# Reading a Binding Site Around One Phenylalanine

## The ring in the loop

Let's begin with a single side chain: a phenylalanine in an exposed loop of our target, the archaeal VRR-NUC domain-containing protein. It is large, flat and greasy, and a binder has to decide what to put against it. On one side of it runs a helix offering leucines, a valine and a lysine; on the other lies the strand at the chain's start.

Every structure here is a computed model, and each verdict on binding is a computational estimate from the predicted interface, not a measurement.

Target sequence: MIRIGTCPKKLNEGGYKKYMENKGYKCIKLSRANRESIIHSFKYLRDYYNHWAEINDFLDFKLEKCFKVGSPDFLIIDRIGNYWLCEFKSKNDFLSVNQLSWLKRNEELPIEITIAVD

Starting binder, 70 residues: SRKAKRRLEKLIRIEIREGIDILSDPDSQRRYVKIGAKHLNRKIKKESKYLSKSDVRDLRREIKRVVRKY

Backbone model:
């Protein structure tokens, strides 16, 4: 399910990460270049949540989707292990063809397009 | 020029028409269209030196047509 969210217009991508962390979310920047380092870090995340938490299914079966071209910027996880993927867009930025293609292929995932407009 | 107009027409198609179809609910579609229309109008203004006055009018009319649906 793909939805639109908003956040303060002053934020850039790094500012949004801090903004979400200050709210108590884990906010993990996903990067194709750092795939192996990210996967290694996630080995420890599984022990933090109970085995019923939705993040564990994502980590086991869906994480590899996040290392394809056009994938979202962040993995966001709440205190009990619910998750979503976030594509951050500044006020003057919008989805690319590659991002639209990725979203169409993965629309079953919980995704928010977050636009810094207020 | 013709290339600038075609590129902006493609962006209207991709950023608004096709982007709307991936959203799950009407409220998200309406928000996306509103934000996207503002973005594309700014892009047209930024590139207006490469467009005729009639091209600008045609592009803005197309954006308005899409927004009216939502």
């Amino acid at each position: 399910m793909i939805r639109i969210g908003t956040c303060p217009k002053k934020l850039n991508e790094g500012g949004y990460k801090k903004y979400m962390e200050n709210k108590g979310y884990k906010c993990i920047k996903l990067s194709r270049a750092n795939r192996e380092s990210i996967i290694h870090s996630f080995k420890y995340l599984r022990d933090y949540y109970n085995h019923w938490a939705e993040i564990n299914d994502f980590l086991d079966f869906k994480l590899e989707k996040c290392f394809k071209v056009g994938s979202p910027d962040f993995l966001i996880i709440d205190r009990i292990g619910n998750y979503w993927l976030c594509e951050f867009k500044s006020k003057n930025d919008f989805l690319s063809v590659n991002q639209l293609s990725w979203l169409k292929r993965n629309e079953e995932l919980p995704i928010e397009i977050t636009i810094a407009v207020d | 020029s013709r290339k600038a107009k075609r590129r902006l027409e493609k962006l209207i198609r991709i950023e608004i028409r096709e982007g709307i179809d991936i959203l799950s609910d009407p409220d998200s579609q309406r928000r996306y269209v509103k934000i996207g229309a503002k973005h594309l109008n700014r892009k047209i203004k930024k590139e207006s030196k490469y467009l005729s006055k009639s091209d600008v009018r045609d592009l803005r009319r197309e954006i308005k047509r899409v927004v009216r649906k939502y």

The phenylalanine is target Phe94. In the starting model, the binder's helix 1 brings Glu15 to it, and helix 2 brings Tyr32 and His39. Binder Ile14 rests on target Val97, Glu18 pairs with target Lys104, and Leu23, in the loop between helices, covers target Ile2, Arg3 and Ile4. This design is our first reference.

## Helix 1 and the turn after it

The first mutant carries two helix 1 swaps, Ile14Val and Glu15Lys. In the presence of Ile14Val and Glu15Lys, predicted binding to the target appears diminished. In the reference, Ile14 touches Val97 and Glu15 touches Phe94. The mutant's complex is not predicted clearly enough to read new contacts, so the cause stays open. The reference stays.

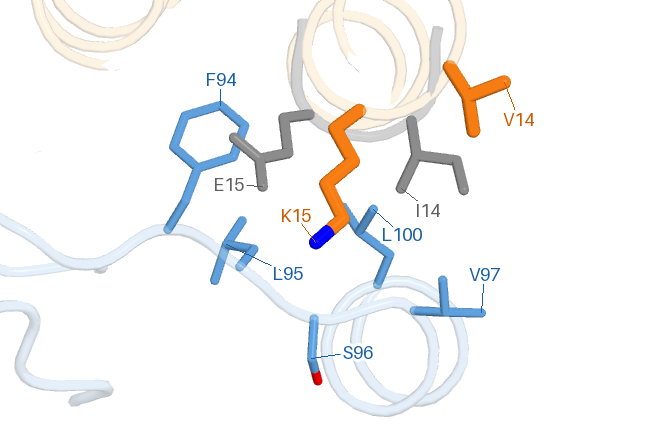
Ile14Val and Glu15Lys near target Phe94, Leu95, Ser96, Val97 and Leu100, with old side chains gray, new ones orange and target residues blue. Throughout, dashed lines are the polar contacts of just the one model drawn; the text follows the consensus of the predictions, so the two can differ.

Next, Glu18Pro in helix 1 comes with Leu23Asn in the loop. Together, Glu18Pro and Leu23Asn in the binder are expected to lower affinity for the target. Glu18 had its salt bridge to Lys104, and Leu23 its greasy contacts with the strand. Again the new pose is uncertain, but proline cannot supply the lost charge, which may contribute. We keep the reference.

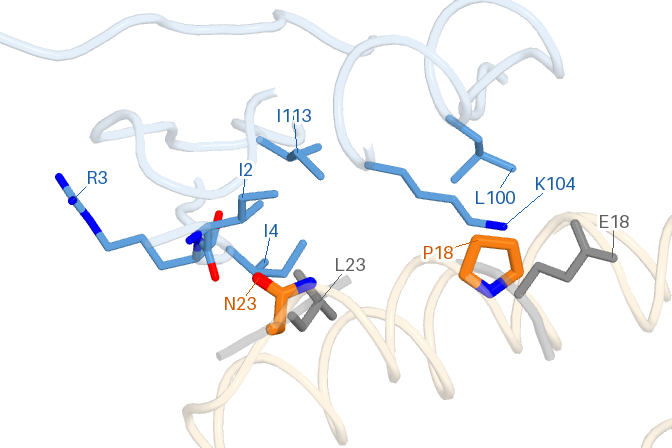
Leu23Asn and Glu18Pro laid onto the earlier design's pose, near target Ile2, Arg3, Ile4, Leu100, Lys104 and Ile113.

## Both helices meet Phe94

Now Glu15Asn in helix 1 with His39Gln in helix 2. Introduced into the reference, Glu15Asn and His39Gln produce a large predicted gain in binding to the target. Both positions already touched Phe94. Asn15 keeps that contact, adds Leu95 and hydrogen-bonds to its backbone; Gln39 also keeps Phe94 and hydrogen-bonds to the backbone of Lys91. Uncharged polar side chains plausibly suit a spot that mixes a ring with exposed backbone, though the pair doesn't say which swap matters more. This mutant becomes the reference.

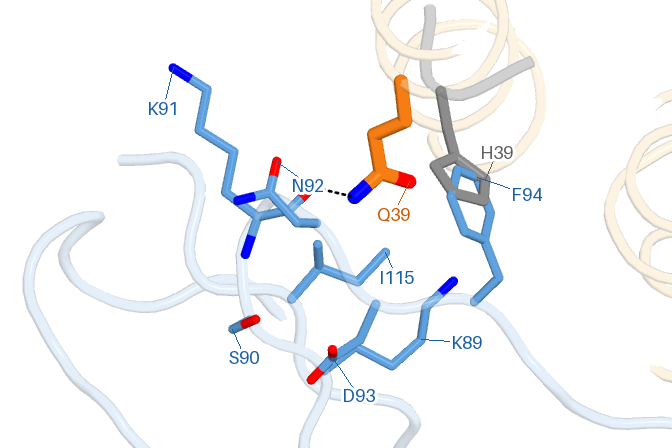
His39Gln near target Lys89, Ser90, Lys91, Asn92, Asp93, Phe94 and Ile115.

On that background, we try Leu23Ile in the loop with Lys43Tyr near the end of helix 2. The short version for Leu23Ile and Lys43Tyr: likely no change. Ile23 keeps Ile4 but gives up Ile2 and Arg3, and Tyr43 loses Lys43's contact with Phe94. Meanwhile binder Arg42 gains a hydrogen bond to the backbone of Lys91, which may offset some of the loss. The reference carries on.

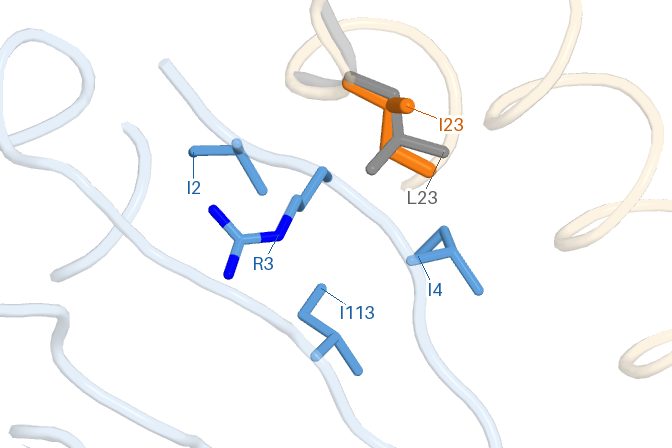
Leu23Ile near target Ile2, Arg3, Ile4 and Ile113.

Back to helix 2, with one swap: Gln39Ile. The Gln39Ile variant looks like a much worse binder than the reference, by prediction. Ile39 still touches Phe94, and reaches Lys91 and Asn92 too, but it cannot make glutamine's hydrogen bond to the Lys91 backbone. That lost polarity is a likely part of the problem; Ile14 also loses its modelled contacts with Leu95, Val97 and Leu100. The swap is dropped.

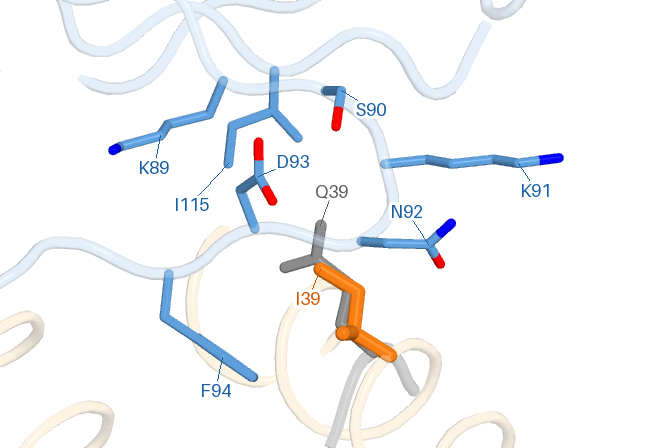
Gln39Ile near target Lys89, Ser90, Lys91, Asn92, Asp93, Phe94 and Ile115.

The same position returns in a pair, Gln39His with Ser28Asp, both in helix 2. The Ser28Asp and Gln39His variant's predicted affinity for the target decreased, and by a lot. His39 sits against Asp93 and Phe94 without the hydrogen bond to Lys91. Asp28 keeps Ser28's contact with Ile4 and its bond to that residue's backbone, and adds Arg3. The lost bond at 39 may weigh more than the gain at 28, but the pair cannot prove it. The reference holds.

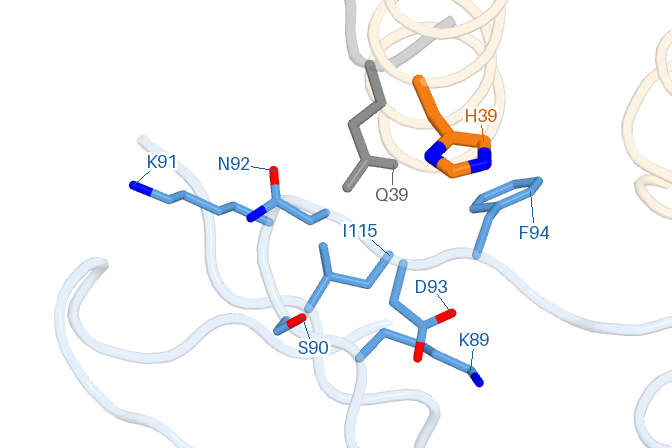
Gln39His near target Lys89, Ser90, Lys91, Asn92, Asp93, Phe94 and Ile115.

Asn15Gln in helix 1 now joins Leu23Ala in the loop. In the presence of Asn15Gln and Leu23Ala, predicted binding to the target appears greatly diminished. Gln15 keeps Phe94 and the Leu95 backbone bond. Ala23 leaves only faint contact with Ile2 and Ile4, so lost greasy bulk is a reasonable suspect, though the swaps aren't separated. Neither goes forward.

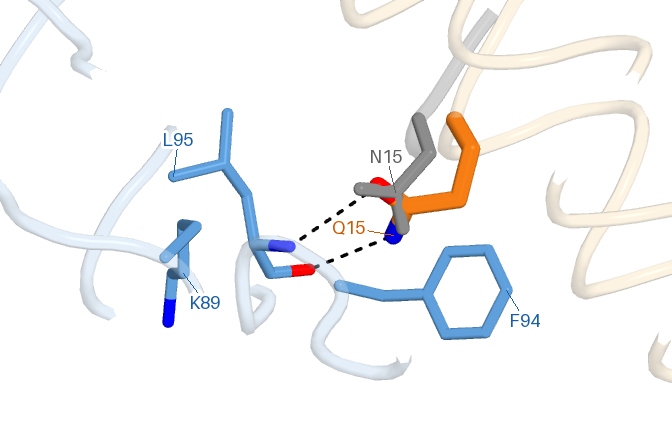
Asn15Gln near target Lys89, Phe94 and Leu95.

## The helix 1 face: Lys10, Leu11, Ile14

Lys10Ile sits near the start of helix 1. Lys10Ile in the binder is expected to leave affinity for the target intact. Lys10 only grazes Val97, and Ile10 makes no lasting contact, so there was probably little to lose. The reference is unchanged.

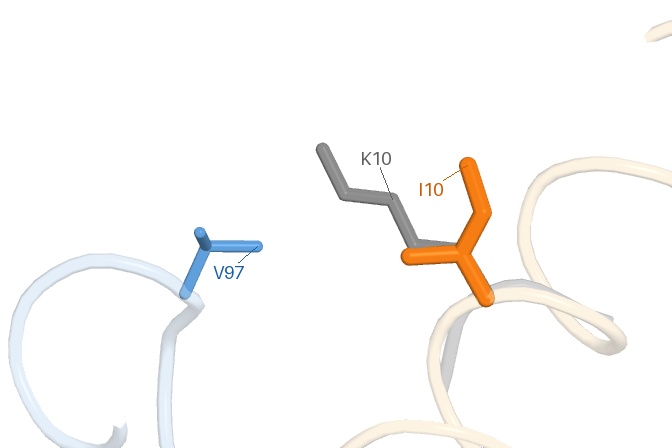
Lys10Ile near target Val97.

Same place, a polar choice: Lys10Asn. Introduced into the reference, Lys10Asn produces no net change in predicted binding to the target. Asn10 finds no stable partner either. Greasy or polar, the side chain here seems to lie at the margin. We move on with Lys10.

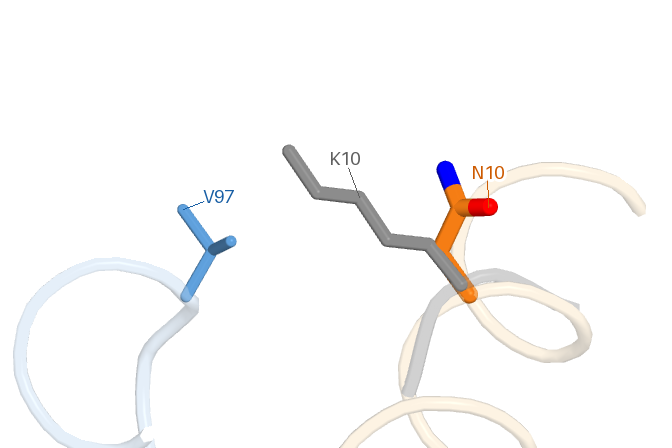
Lys10Asn near target Val97.

One turn along, Leu11Lys stands alone. The short version for Leu11Lys: likely worse binding. Both leucine and lysine touch Phe94, so the contact survives while its character changes. A charged end is plausibly a poorer match for the ring than leucine's wholly greasy side chain. Leu11 stays.

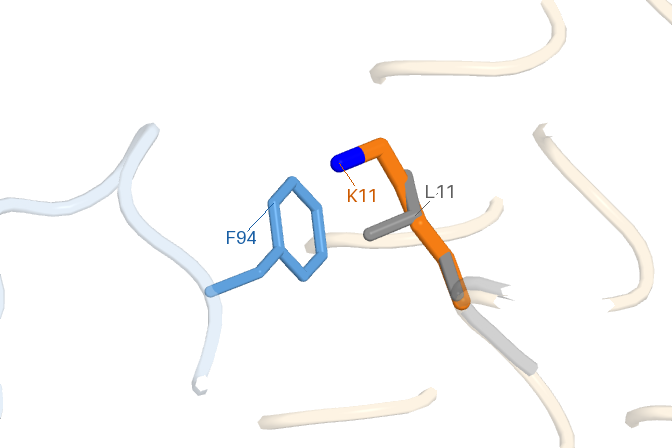
Leu11Lys near target Phe94.

What about an aromatic there? Leu11Phe is paired with Arg42Gln in helix 2. The Leu11Phe and Arg42Gln variant looks like a much worse binder than the reference, again by prediction. Phe11 still meets Phe94, but Ile14 loses Leu95, Val97 and Leu100, perhaps because the bulkier ring disturbs the fit. Gln42 also keeps only a trace of Arg42's contact with Lys91, so the blame is shared. The reference survives.

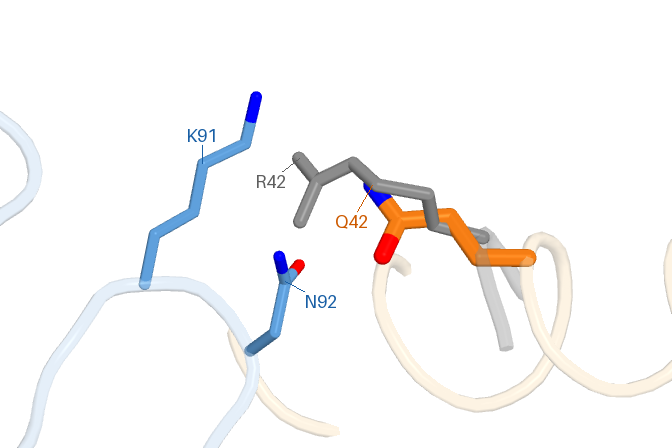
Arg42Gln near target Lys91 and Asn92.

Then Ile14Phe in helix 1, with Leu23Ile in the loop. The Ile14Phe and Leu23Ile variant's predicted affinity for the target decreased sharply. Phe14 keeps Val97 and Leu100 but loses Leu95; Ile23 keeps only Ile4. Since Leu23Ile was neutral in its earlier pair, the larger ring at 14 is the likelier burden. Both swaps are set aside.

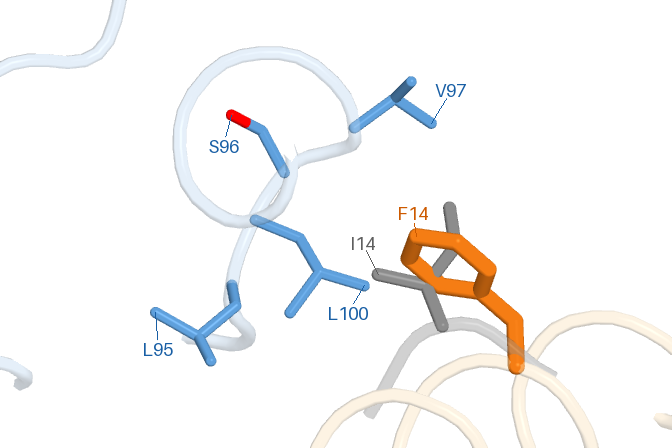
Ile14Phe near target Leu95, Ser96, Val97 and Leu100.

From large to tiny: Ile14Gly, with Arg31Lys in helix 2. In the presence of Ile14Gly and Arg31Lys, predicted binding to the target appears greatly diminished. Gly14 has no side chain to cover Leu95, Val97 and Leu100, a plausible large cost. Lys31 still touches Ile4 but loses Arg31's hydrogen bond to its backbone. We return to the reference.

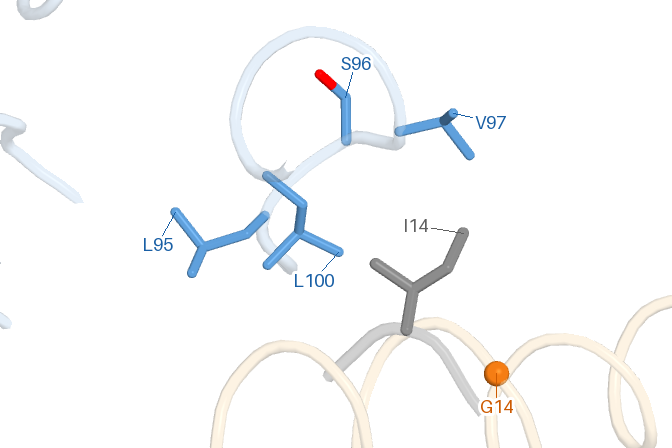
Ile14Gly near target Leu95, Ser96, Val97 and Leu100.

## Helix 2, from Lys91 to the strand

Arg42Leu tests the far end of helix 2. Arg42Leu in the binder is expected to lower affinity for the target. Arg42 lies along target Lys91 despite their like charges, and Leu42 loses that contact. Lost reach is a possible reason; the model also drops the distant Glu18–Lys104 salt bridge, which this swap doesn't obviously explain. Arg42 remains.

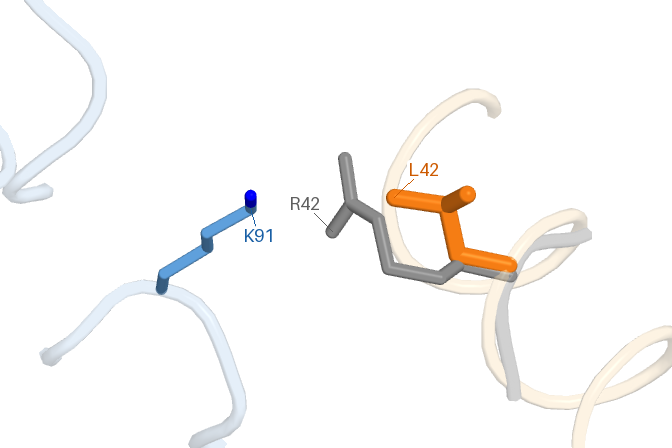
Arg42Leu near target Lys91.

Ile14Leu in helix 1 now comes with Ser28Glu in helix 2. Introduced into the reference, Ile14Leu and Ser28Glu produce a predicted loss in binding to the target. Leu14 keeps Val97 and Leu100 but not Leu95, so even a same-sized side chain may fit less well. Glu28 trades Ile4's side chain for Arg3 while keeping the bond to Ile4's backbone. The reference is kept.

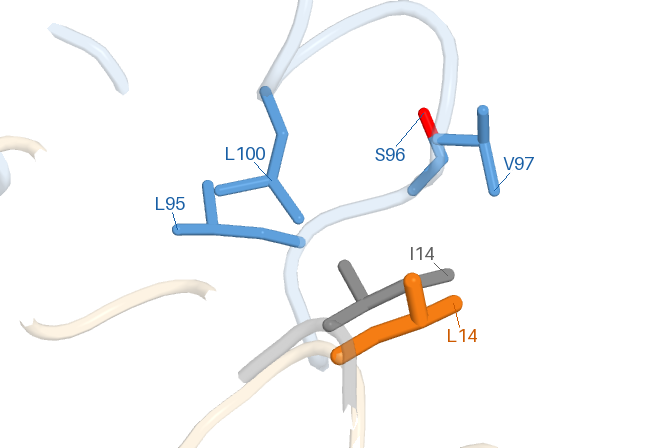
Ile14Leu near target Leu95, Ser96, Val97 and Leu100.

Two neighbors in helix 2 change together: Arg31Leu and Tyr32Val. The short version for Arg31Leu and Tyr32Val: likely worse binding. Leu31 touches Ile4 without Arg31's backbone hydrogen bond, and Val32 keeps Ile4 but misses Ile115. Less polarity and less reach probably both hurt. Neither is adopted.

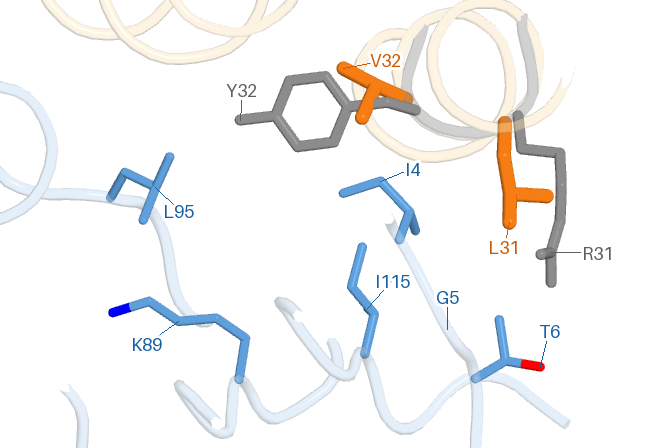
Arg31Leu and Tyr32Val near target Ile4, Gly5, Thr6, Lys89, Leu95 and Ile115.

Ser28Asp returns, this time with Lys38Arg, also in helix 2. The Ser28Asp and Lys38Arg variant looks like a better binder than the reference, by prediction. The contacts don't explain it: Asp28 keeps Ile4 but loses the hydrogen bond to its backbone, and residue 38 touches nothing before or after. Asp28's negative charge near target Arg3 might help. This mutant is the new reference.

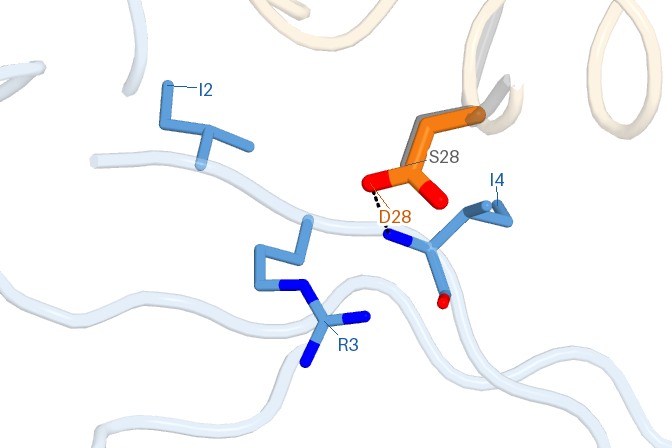
Ser28Asp near target Ile2, Arg3 and Ile4.

On it we place Gly36Met, in the middle of helix 2. The Gly36Met variant's predicted affinity for the target increased. Gly36 touched nothing; Met36 reaches Phe94, and its flexible, greasy side chain plausibly adds cover to the ring. Arg31 also gains a hydrogen bond to Thr6. The swap is carried forward.

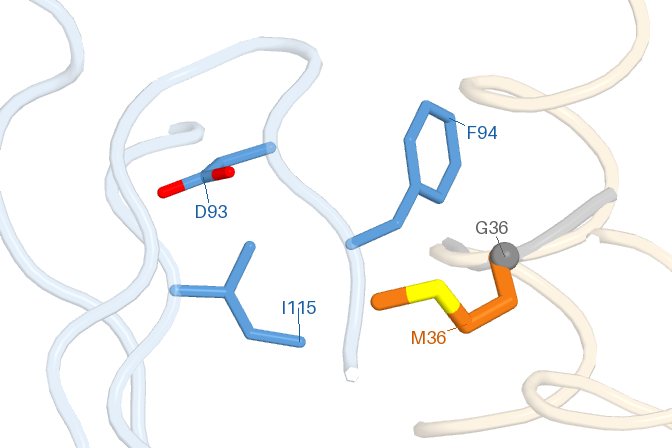
Gly36Met near target Asp93, Phe94 and Ile115.

This last mutant is the overall best, predicted to bind far better than the starting design. It carries Glu15Asn, Ser28Asp, Gly36Met, Lys38Arg and His39Gln.

Final binder: SRKAKRRLEKLIRINIREGIDILSDPDDQRRYVKIMARQLNRKIKKESKYLSKSDVRDLRREIKRVVRKY

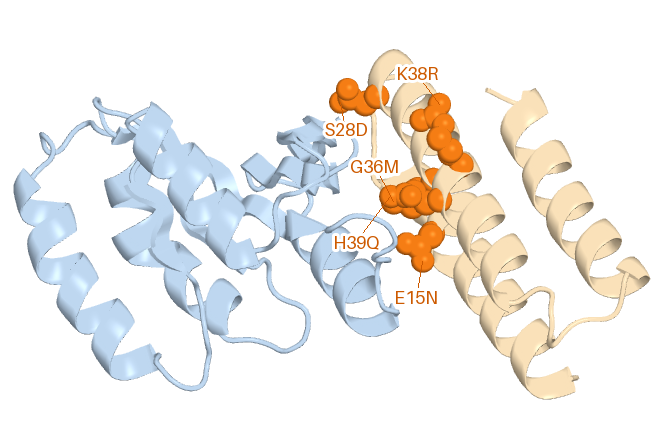
The whole final complex, target pale blue and binder pale orange, with side chains that differ from the start shown as orange spheres.

## What this target wants from a binder

The predictions favor surrounding Phe94 from both helices. Leucine suits position 11: lysine alone does worse, and phenylalanine fails in a pair. Methionine at 36 helps on its own. Glutamine suits 39, where isoleucine alone is costly and histidine sits in a losing pair. Asparagine at 15 belongs to the strongest gain, but its share is unresolved.

Against Leu95, Val97 and Leu100, keep isoleucine at 14. Valine, leucine, phenylalanine and glycine all appear in losing mutants, though always with a second swap. Along the strand, leucine at 23 offers broad greasy cover; isoleucine may be tolerated, while alanine and asparagine come with losses. Arginine at 31 and tyrosine at 32 look worth keeping, and so does arginine at 42, despite nearby Lys91.

Aspartate at 28 can work, but its effect depends on company or remains hidden by it. Position 10 appears free. Be wary of proline at 18, where it would remove a charge facing Lys104. Above all, don't just count contacts: the predictions favor side chains whose size and polarity match what they touch.